The target was the transcriptional regulator MraZ from Cyclonatronum.

Target sequence: MASFKGEYENAIDNKGRVCFPAKLRKVVTPEFQDQYVIVIATDPCLYVYPLDHWEEVRTKLSGLNSFNKTASLLKRKLLRNSVDVTLDKQNRVAFSPRQMAHAGLQDKAVFIGCDDRIEIWSPEYLEQADAEFTDEMFAASFEALLGSDPHLTNNHDD

Starting minibinder sequence: SFFPFLSPETARRLDRRLARLGRRAERAAEAGDPVEADRLEFKLMIALLEAMVRGDEGVTDDDQ

Co-folded model of the target and the binder:
């Protein structure tokens, strides 16, 4: 599977298109280097997956829908917030108005390789997110992950 | 819950996390806070997506 890393900033043109960084595209399976799925994330950014990664997700989603009402509702929410995109001949991605508004995209987009996905941020939202993620919060999140402790103090027995 | 693509231990962790987020979303909706309820449902959606993309490695206990 593709493993993404690095940070790349490109200008968004007046038609809402931005060059998809070549170093990120070249890690993707050749048949899928121009085919992606964009997901609106809880973070003020966009998640981007190569279409071949997404086909695995689609298969797993199909298995869930038949057996769990909650999973069916979440599947519907996921699919409503996911859009297939194909890069143009100049390897540019075009954002919808909803995607641009969610991620704060105006004149620049920052592409960040995050292992199994790419994230797209505005420079302003990325700076804000970085400022909110301190060493203390990183350490606390890391301890929760390693310690497998679902409670921290007061709500354990409510 | 039913997650055949995860190890049994990881599937239980994901199931517990989704249940916690779901209860919080239900409480927010009952309290008349649809924005918070929608935010929590969106977190559930992303938690499921991460597990489907990354398998066991995509399952965390982060409920923020």
């Amino acid at each position: 599977m593709a493993s993404f890393k690095g940070e790349y900033e490109n200008a968004i043109d007046n038609k809402g298109r931005v060059c998809f960084p070549a170093k990120l595209r070249k890690v993707v399976t050749p048949e899928f280097q121009d085919q992606y799925v964009i997901v609106i994330a809880t973070d003020p950014c966009l998640y981007v997956y190569p279409l071949d990664h997404w086909e695995e997700v689609r298969t797993k989603l199909s298995g869930l829908n038949s057996f769990n009402k909650t999973a069916s509702l979440l599947k519907r929410k996921l699919l409503r917030n996911s859009v297939d995109v194909t890069l143009d001949k100049q390897n540019r991605v075009a954002f919808s108005p909803r995607q641009m508004a969610h991620a704060g995209l105006q004149d620049k987009a920052v592409f960040i390789g995050c292992d199994d996905r790419i994230e797209i941020w505005s420079p302003e939202y990325l700076e804000q997110a970085d400022a909110e993620f301190t060493d203390e919060m990183f350490a606390a999140s890391f301890e929760a992950l390693l310690g497998s402790d679902p409670h921290l103090t007061n709500n354990h027995d409510d | 819950s039913f997650f055949p693509f995860l190890s049994p231990e990881t599937a239980r962790r994901l199931d517990r996390r989704l249940a916690r987020l779901g209860r919080r979303a239900e409480r927010a909706a009952e309290a008349g806070d649809p924005v918070e309820a929608d935010r929590l449902e969106f977190k559930l959606m992303i938690a499921l997506l991460e597990a489907m993309v990354r398998g066991d490695e995509g399952v965390t206990d982060d409920d923020q």

All structures and changes in binding described here were computed, and none was checked by experiment.

Trial 1 changed F to R at position 3, in a binder loop, and was predicted to be harmful. F3 had rested against target L64, and the variant could not be placed reliably. A charged side chain was probably a poor partner for that leucine.

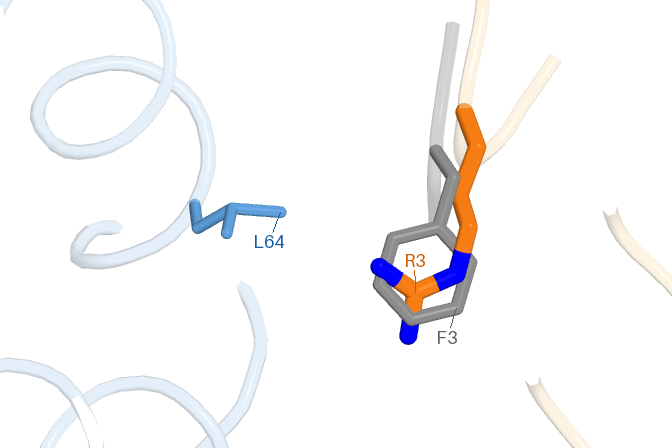
F to R at position 3 near target L64, overlaid on the parent's pose, with the old side chain gray, the new one orange and target residues blue. Throughout, dashed lines are the polar contacts of just the one model drawn; the text follows the consensus of the predictions, so the two can differ.

In trial 2, V to I at position 53, in the binder's second helix, was predicted to be harmless but no improvement, and was not kept. Both side chains touched target Y49, while isoleucine exchanged target D116 for H53 and V57, apparently an even trade.

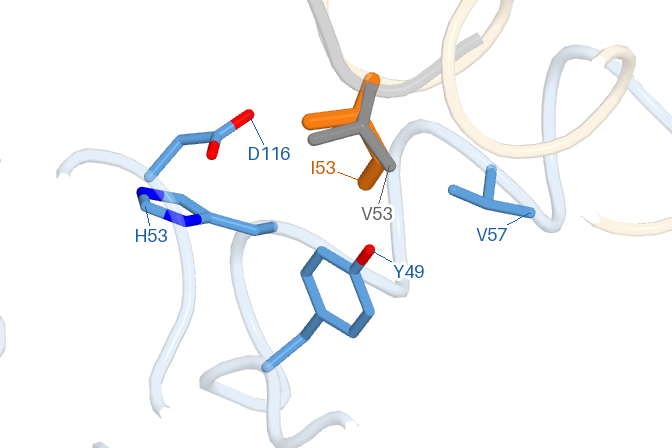
V to I at position 53, with target Y49, H53, V57 and D116.

Trial 3, L to M at position 44 in the same helix, was predicted to be very helpful and gave the new parent sequence. Both residues lay against target L74, so the contacts alone did not explain the gain. The flexible, unbranched methionine may have fitted that leucine more closely.

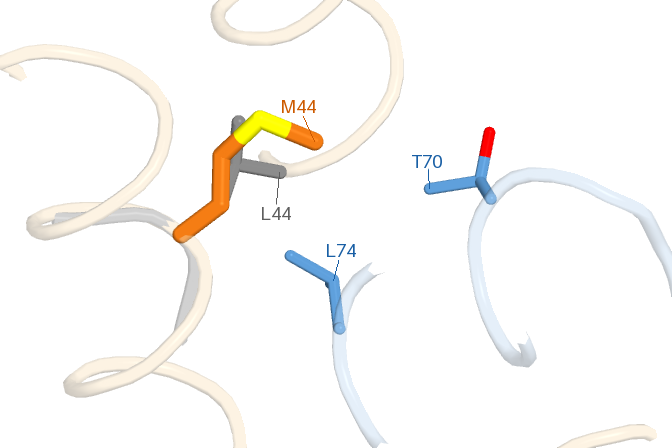
L to M at position 44, with target T70 and L74.

For trial 4, M to F at position 45 was predicted to be very harmful. Methionine had nestled against K77 and L78 on a target helix, whereas the variant had no dependable pose. A rigid ring may have been too bulky there.

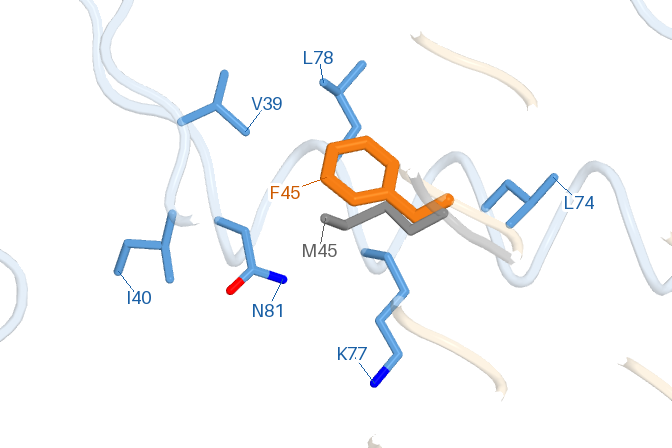
M to F at position 45, with target V39, I40, L74, K77, L78 and N81.

Trial 5 combined F to Q at position 2 with E to I at position 50. The pair was predicted to be helpful, and both edits entered the parent sequence. In the binder's loop, Q2 replaced a contact with target F67 by packing and hydrogen bonding with target N68. In the second helix, I50 only grazed target R117, with which E50 had formed a salt bridge, and binder R54 lost its bridge to target D116. Neither edit could be credited alone.

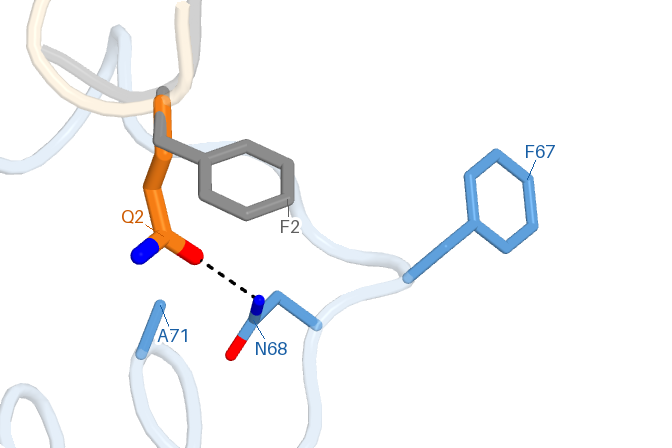
F to Q at position 2, with target F67, N68 and A71.

In trial 6, Q to T at position 2 and M to Y at position 52 were together predicted to be very harmful. Binder Q2 had bonded to target N68, and M52 had fitted against target V57, K60 and L61. No trustworthy pose emerged for the variant. Threonine's shorter reach, tyrosine's bulk or both could have been responsible.

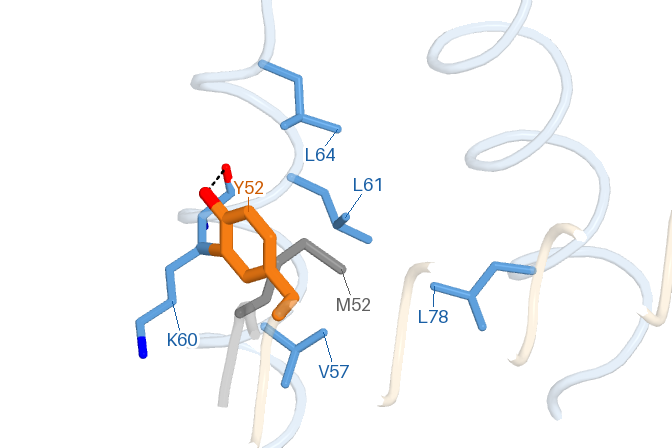
M to Y at position 52, with target V57, K60, L61, L64 and L78.

Trial 7 changed L to T at position 18, in the binder's first helix, an edit predicted to be harmful. Leucine had reached target L74, but the smaller, more polar threonine made no lasting contact. Reduced hydrophobic cover on L74 probably outweighed a new contact between binder F42 and target A41.

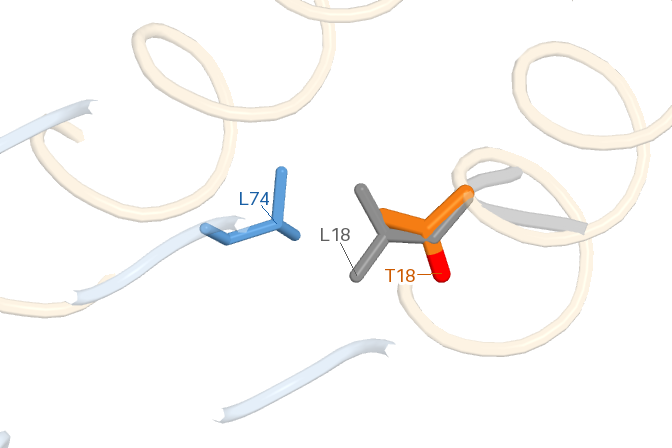
L to T at position 18, with target L74.

Trial 8 paired R to D at position 39 with M to L at position 44, both in the second helix, and was predicted to be very harmful. D39 lost arginine's marginal contact with target T42, while L44 still met target L74. Because the second edit reversed trial 3, it probably explained much of the loss, and the effect of D39 remained unresolved.

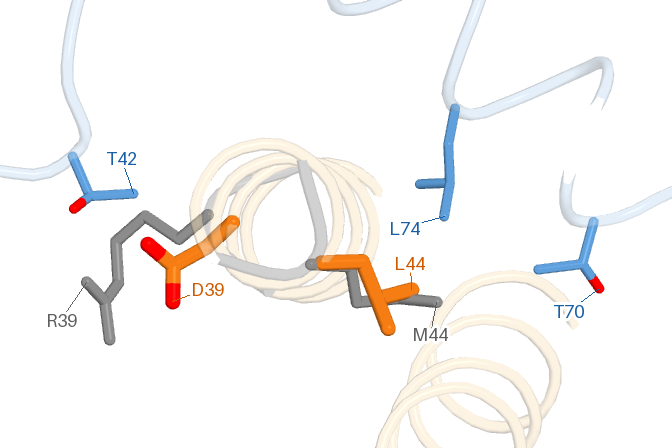
M to L at position 44 and R to D at position 39, with target T42, T70 and L74.

The loop edit in trial 9, F to Y at position 5, was predicted to be very harmful. Either ring leaned on target K60, and binder R54 gained a salt bridge to target D115, so the contacts offered no clear cause. The added hydroxyl may have been poorly accommodated.

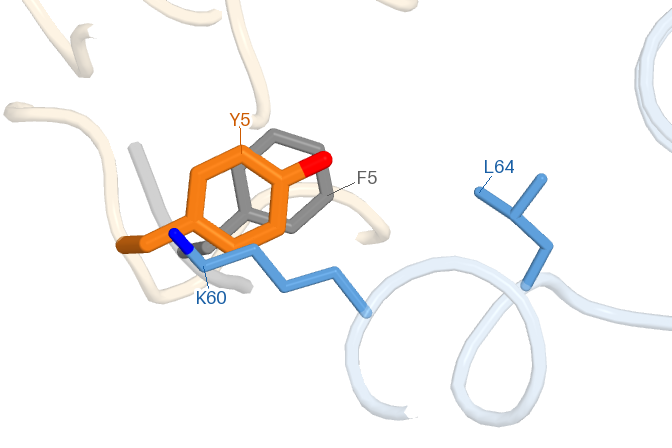
F to Y at position 5, with target K60 and L64.

In trial 10, L to K at position 21 was predicted to be harmless, and the parent sequence stood. Neither residue at this first-helix position engaged the target consistently, which probably explained the tolerance. Binder R54 regained its bridge to target D116 without evident benefit.

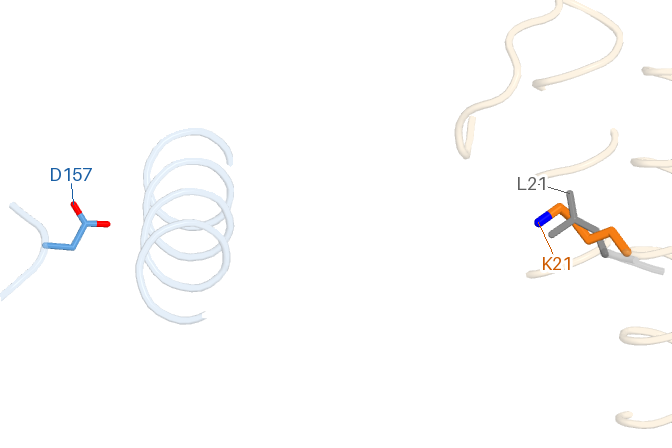
L to K at position 21, with target D157.

Trial 11, Q to E at position 2, was predicted to be neutral and was not carried forward. Glutamate touched target N65 and N68 but lacked glutamine's hydrogen bond to N68, while binder R54 gained bridges to target D115 and D116. Either the hydrogen bond mattered little or the new contacts offset its loss.

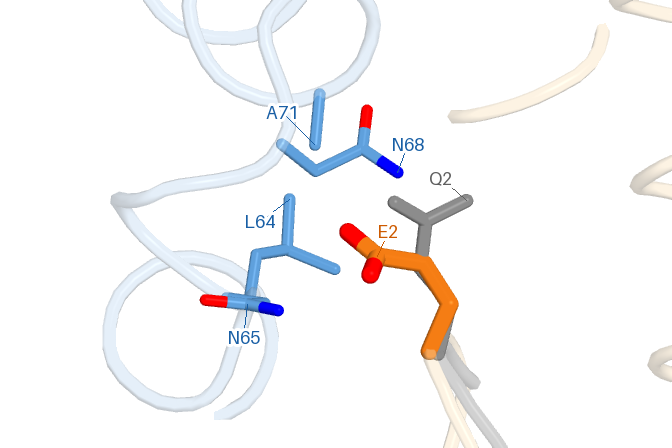
Q to E at position 2, with target L64, N65, N68 and A71.

Changing L to F at position 49, in trial 12, was predicted to be very harmful. From the second helix, leucine had occupied a hydrophobic pocket formed by target V39, Y49, W54, V57 and L78. Phenylalanine met the same residues, so the contacts did not account for the loss, though the larger, flat ring may have crowded the pocket.

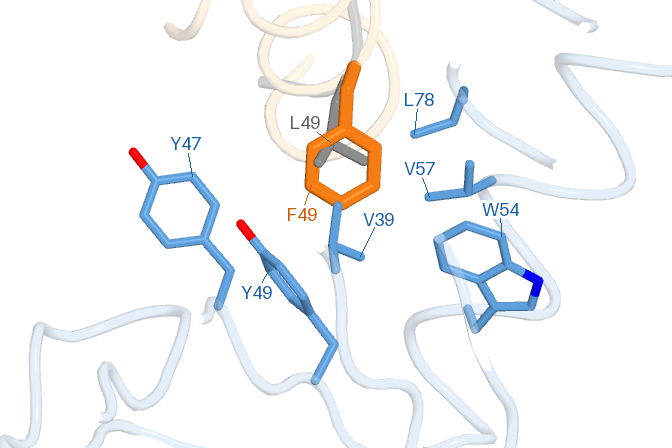
L to F at position 49, with target V39, Y47, Y49, W54, V57 and L78.

Trial 13 changed L to D at position 21, which was predicted to be harmless but was not retained. Like leucine, aspartate had no persistent target partner, although binder R54 gained bridges to target D115 and D116. Tolerance of both charges suggested that position 21 lay outside the working interface.

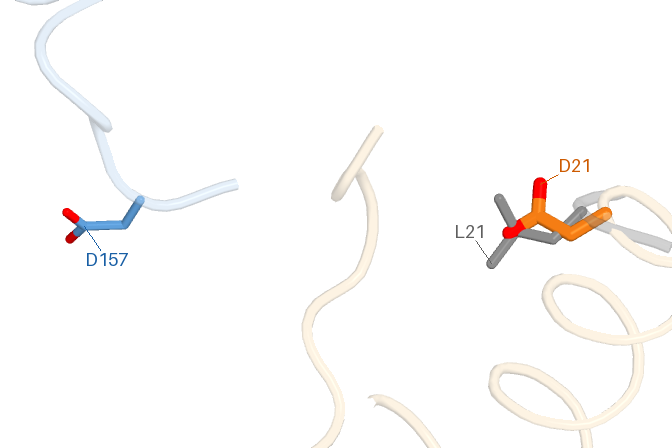
L to D at position 21, with target D157.

In trial 14, M to F at position 52 was predicted to be very harmful. The new residue preserved the contacts with target V57, K60 and L61 and the backbone hydrogen bond to K60, and also reached target L64. Binder E41 and F42 gained contacts with target L73 and A41, respectively. More contacts thus did not mean a better design. Consistent with trial 6, the site seemed to suit a flexible chain better than a ring.

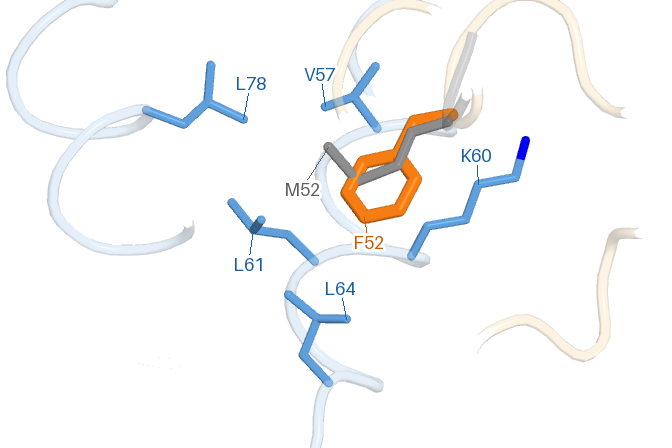
M to F at position 52, with target V57, K60, L61, L64 and L78.

Trial 15 changed F to H at position 42, in the second helix. It was predicted to be helpful, and the edit joined the parent sequence. Histidine kept phenylalanine's contacts with target I40, K77 and N81 and its backbone hydrogen bond to target T42. It added packing against target A41 and T42 and a hydrogen bond to the backbone of I40, although binder E41 lost its salt bridge to target K77. A ring able to hydrogen bond probably suited this partly polar patch.

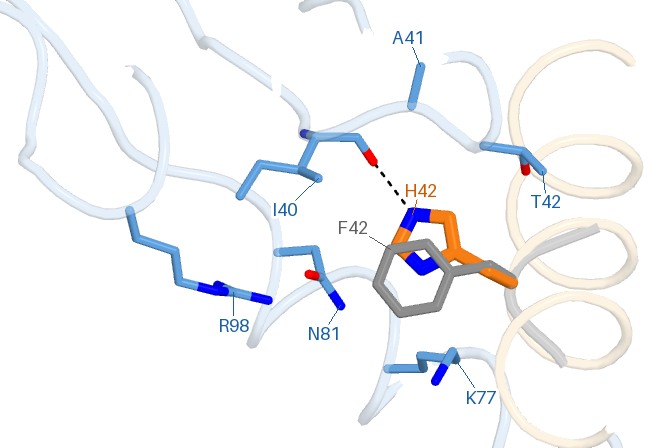
F to H at position 42, with target I40, A41, T42, K77, N81 and R98.

In trial 16, F to D at position 5 was predicted to be harmful. Aspartate stayed against target K60 and added a salt bridge to it. However, binder Q2 lost its hydrogen bond to target N68, and binder H42 lost its contact with target A41 and its backbone bond to T42. Together with trial 9, this suggested that position 5 preferred a wholly nonpolar side chain, even beside a lysine.

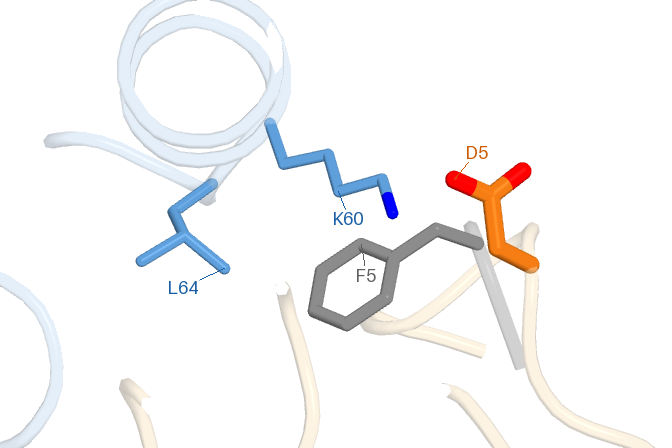
F to D at position 5, with target K60 and L64.

The best design came from trial 15 and was predicted to be far better than the start, with a confidently modelled interface. It carried F to Q at position 2, F to H at position 42, L to M at position 44 and E to I at position 50.

Final sequence: SQFPFLSPETARRLDRRLARLGRRAERAAEAGDPVEADRLEHKMMIALLIAMVRGDEGVTDDDQ

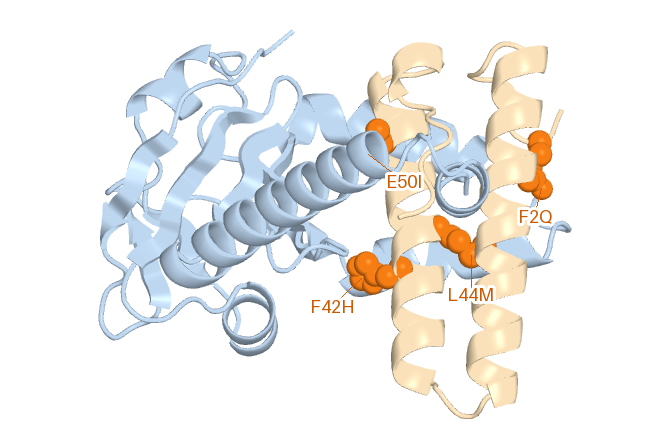
The final complex, with the target pale blue, the binder pale orange and side chains that differ from the start as orange spheres.

Overall, the predictions favored a binder whose second helix presented nonaromatic hydrophobic side chains to MraZ: M44 against target L74, M45 against target K77 and L78, L49 in the pocket around target W54, and M52 against target V57, K60 and L61. Around this core they favored binder H42 for hydrogen bonding to the target backbone, L18 for covering target L74, and F3 and F5 against target L64 and K60. Binder Q2 and I50 were favored as a pair, while E at position 2, I at position 53 and either charge at position 21 were tolerated. The predictions argued against aromatic rings at binder positions 45, 49 and 52, leucine at 44, and polar or charged replacements at 3, 5 and 18, even when a replacement added a salt bridge.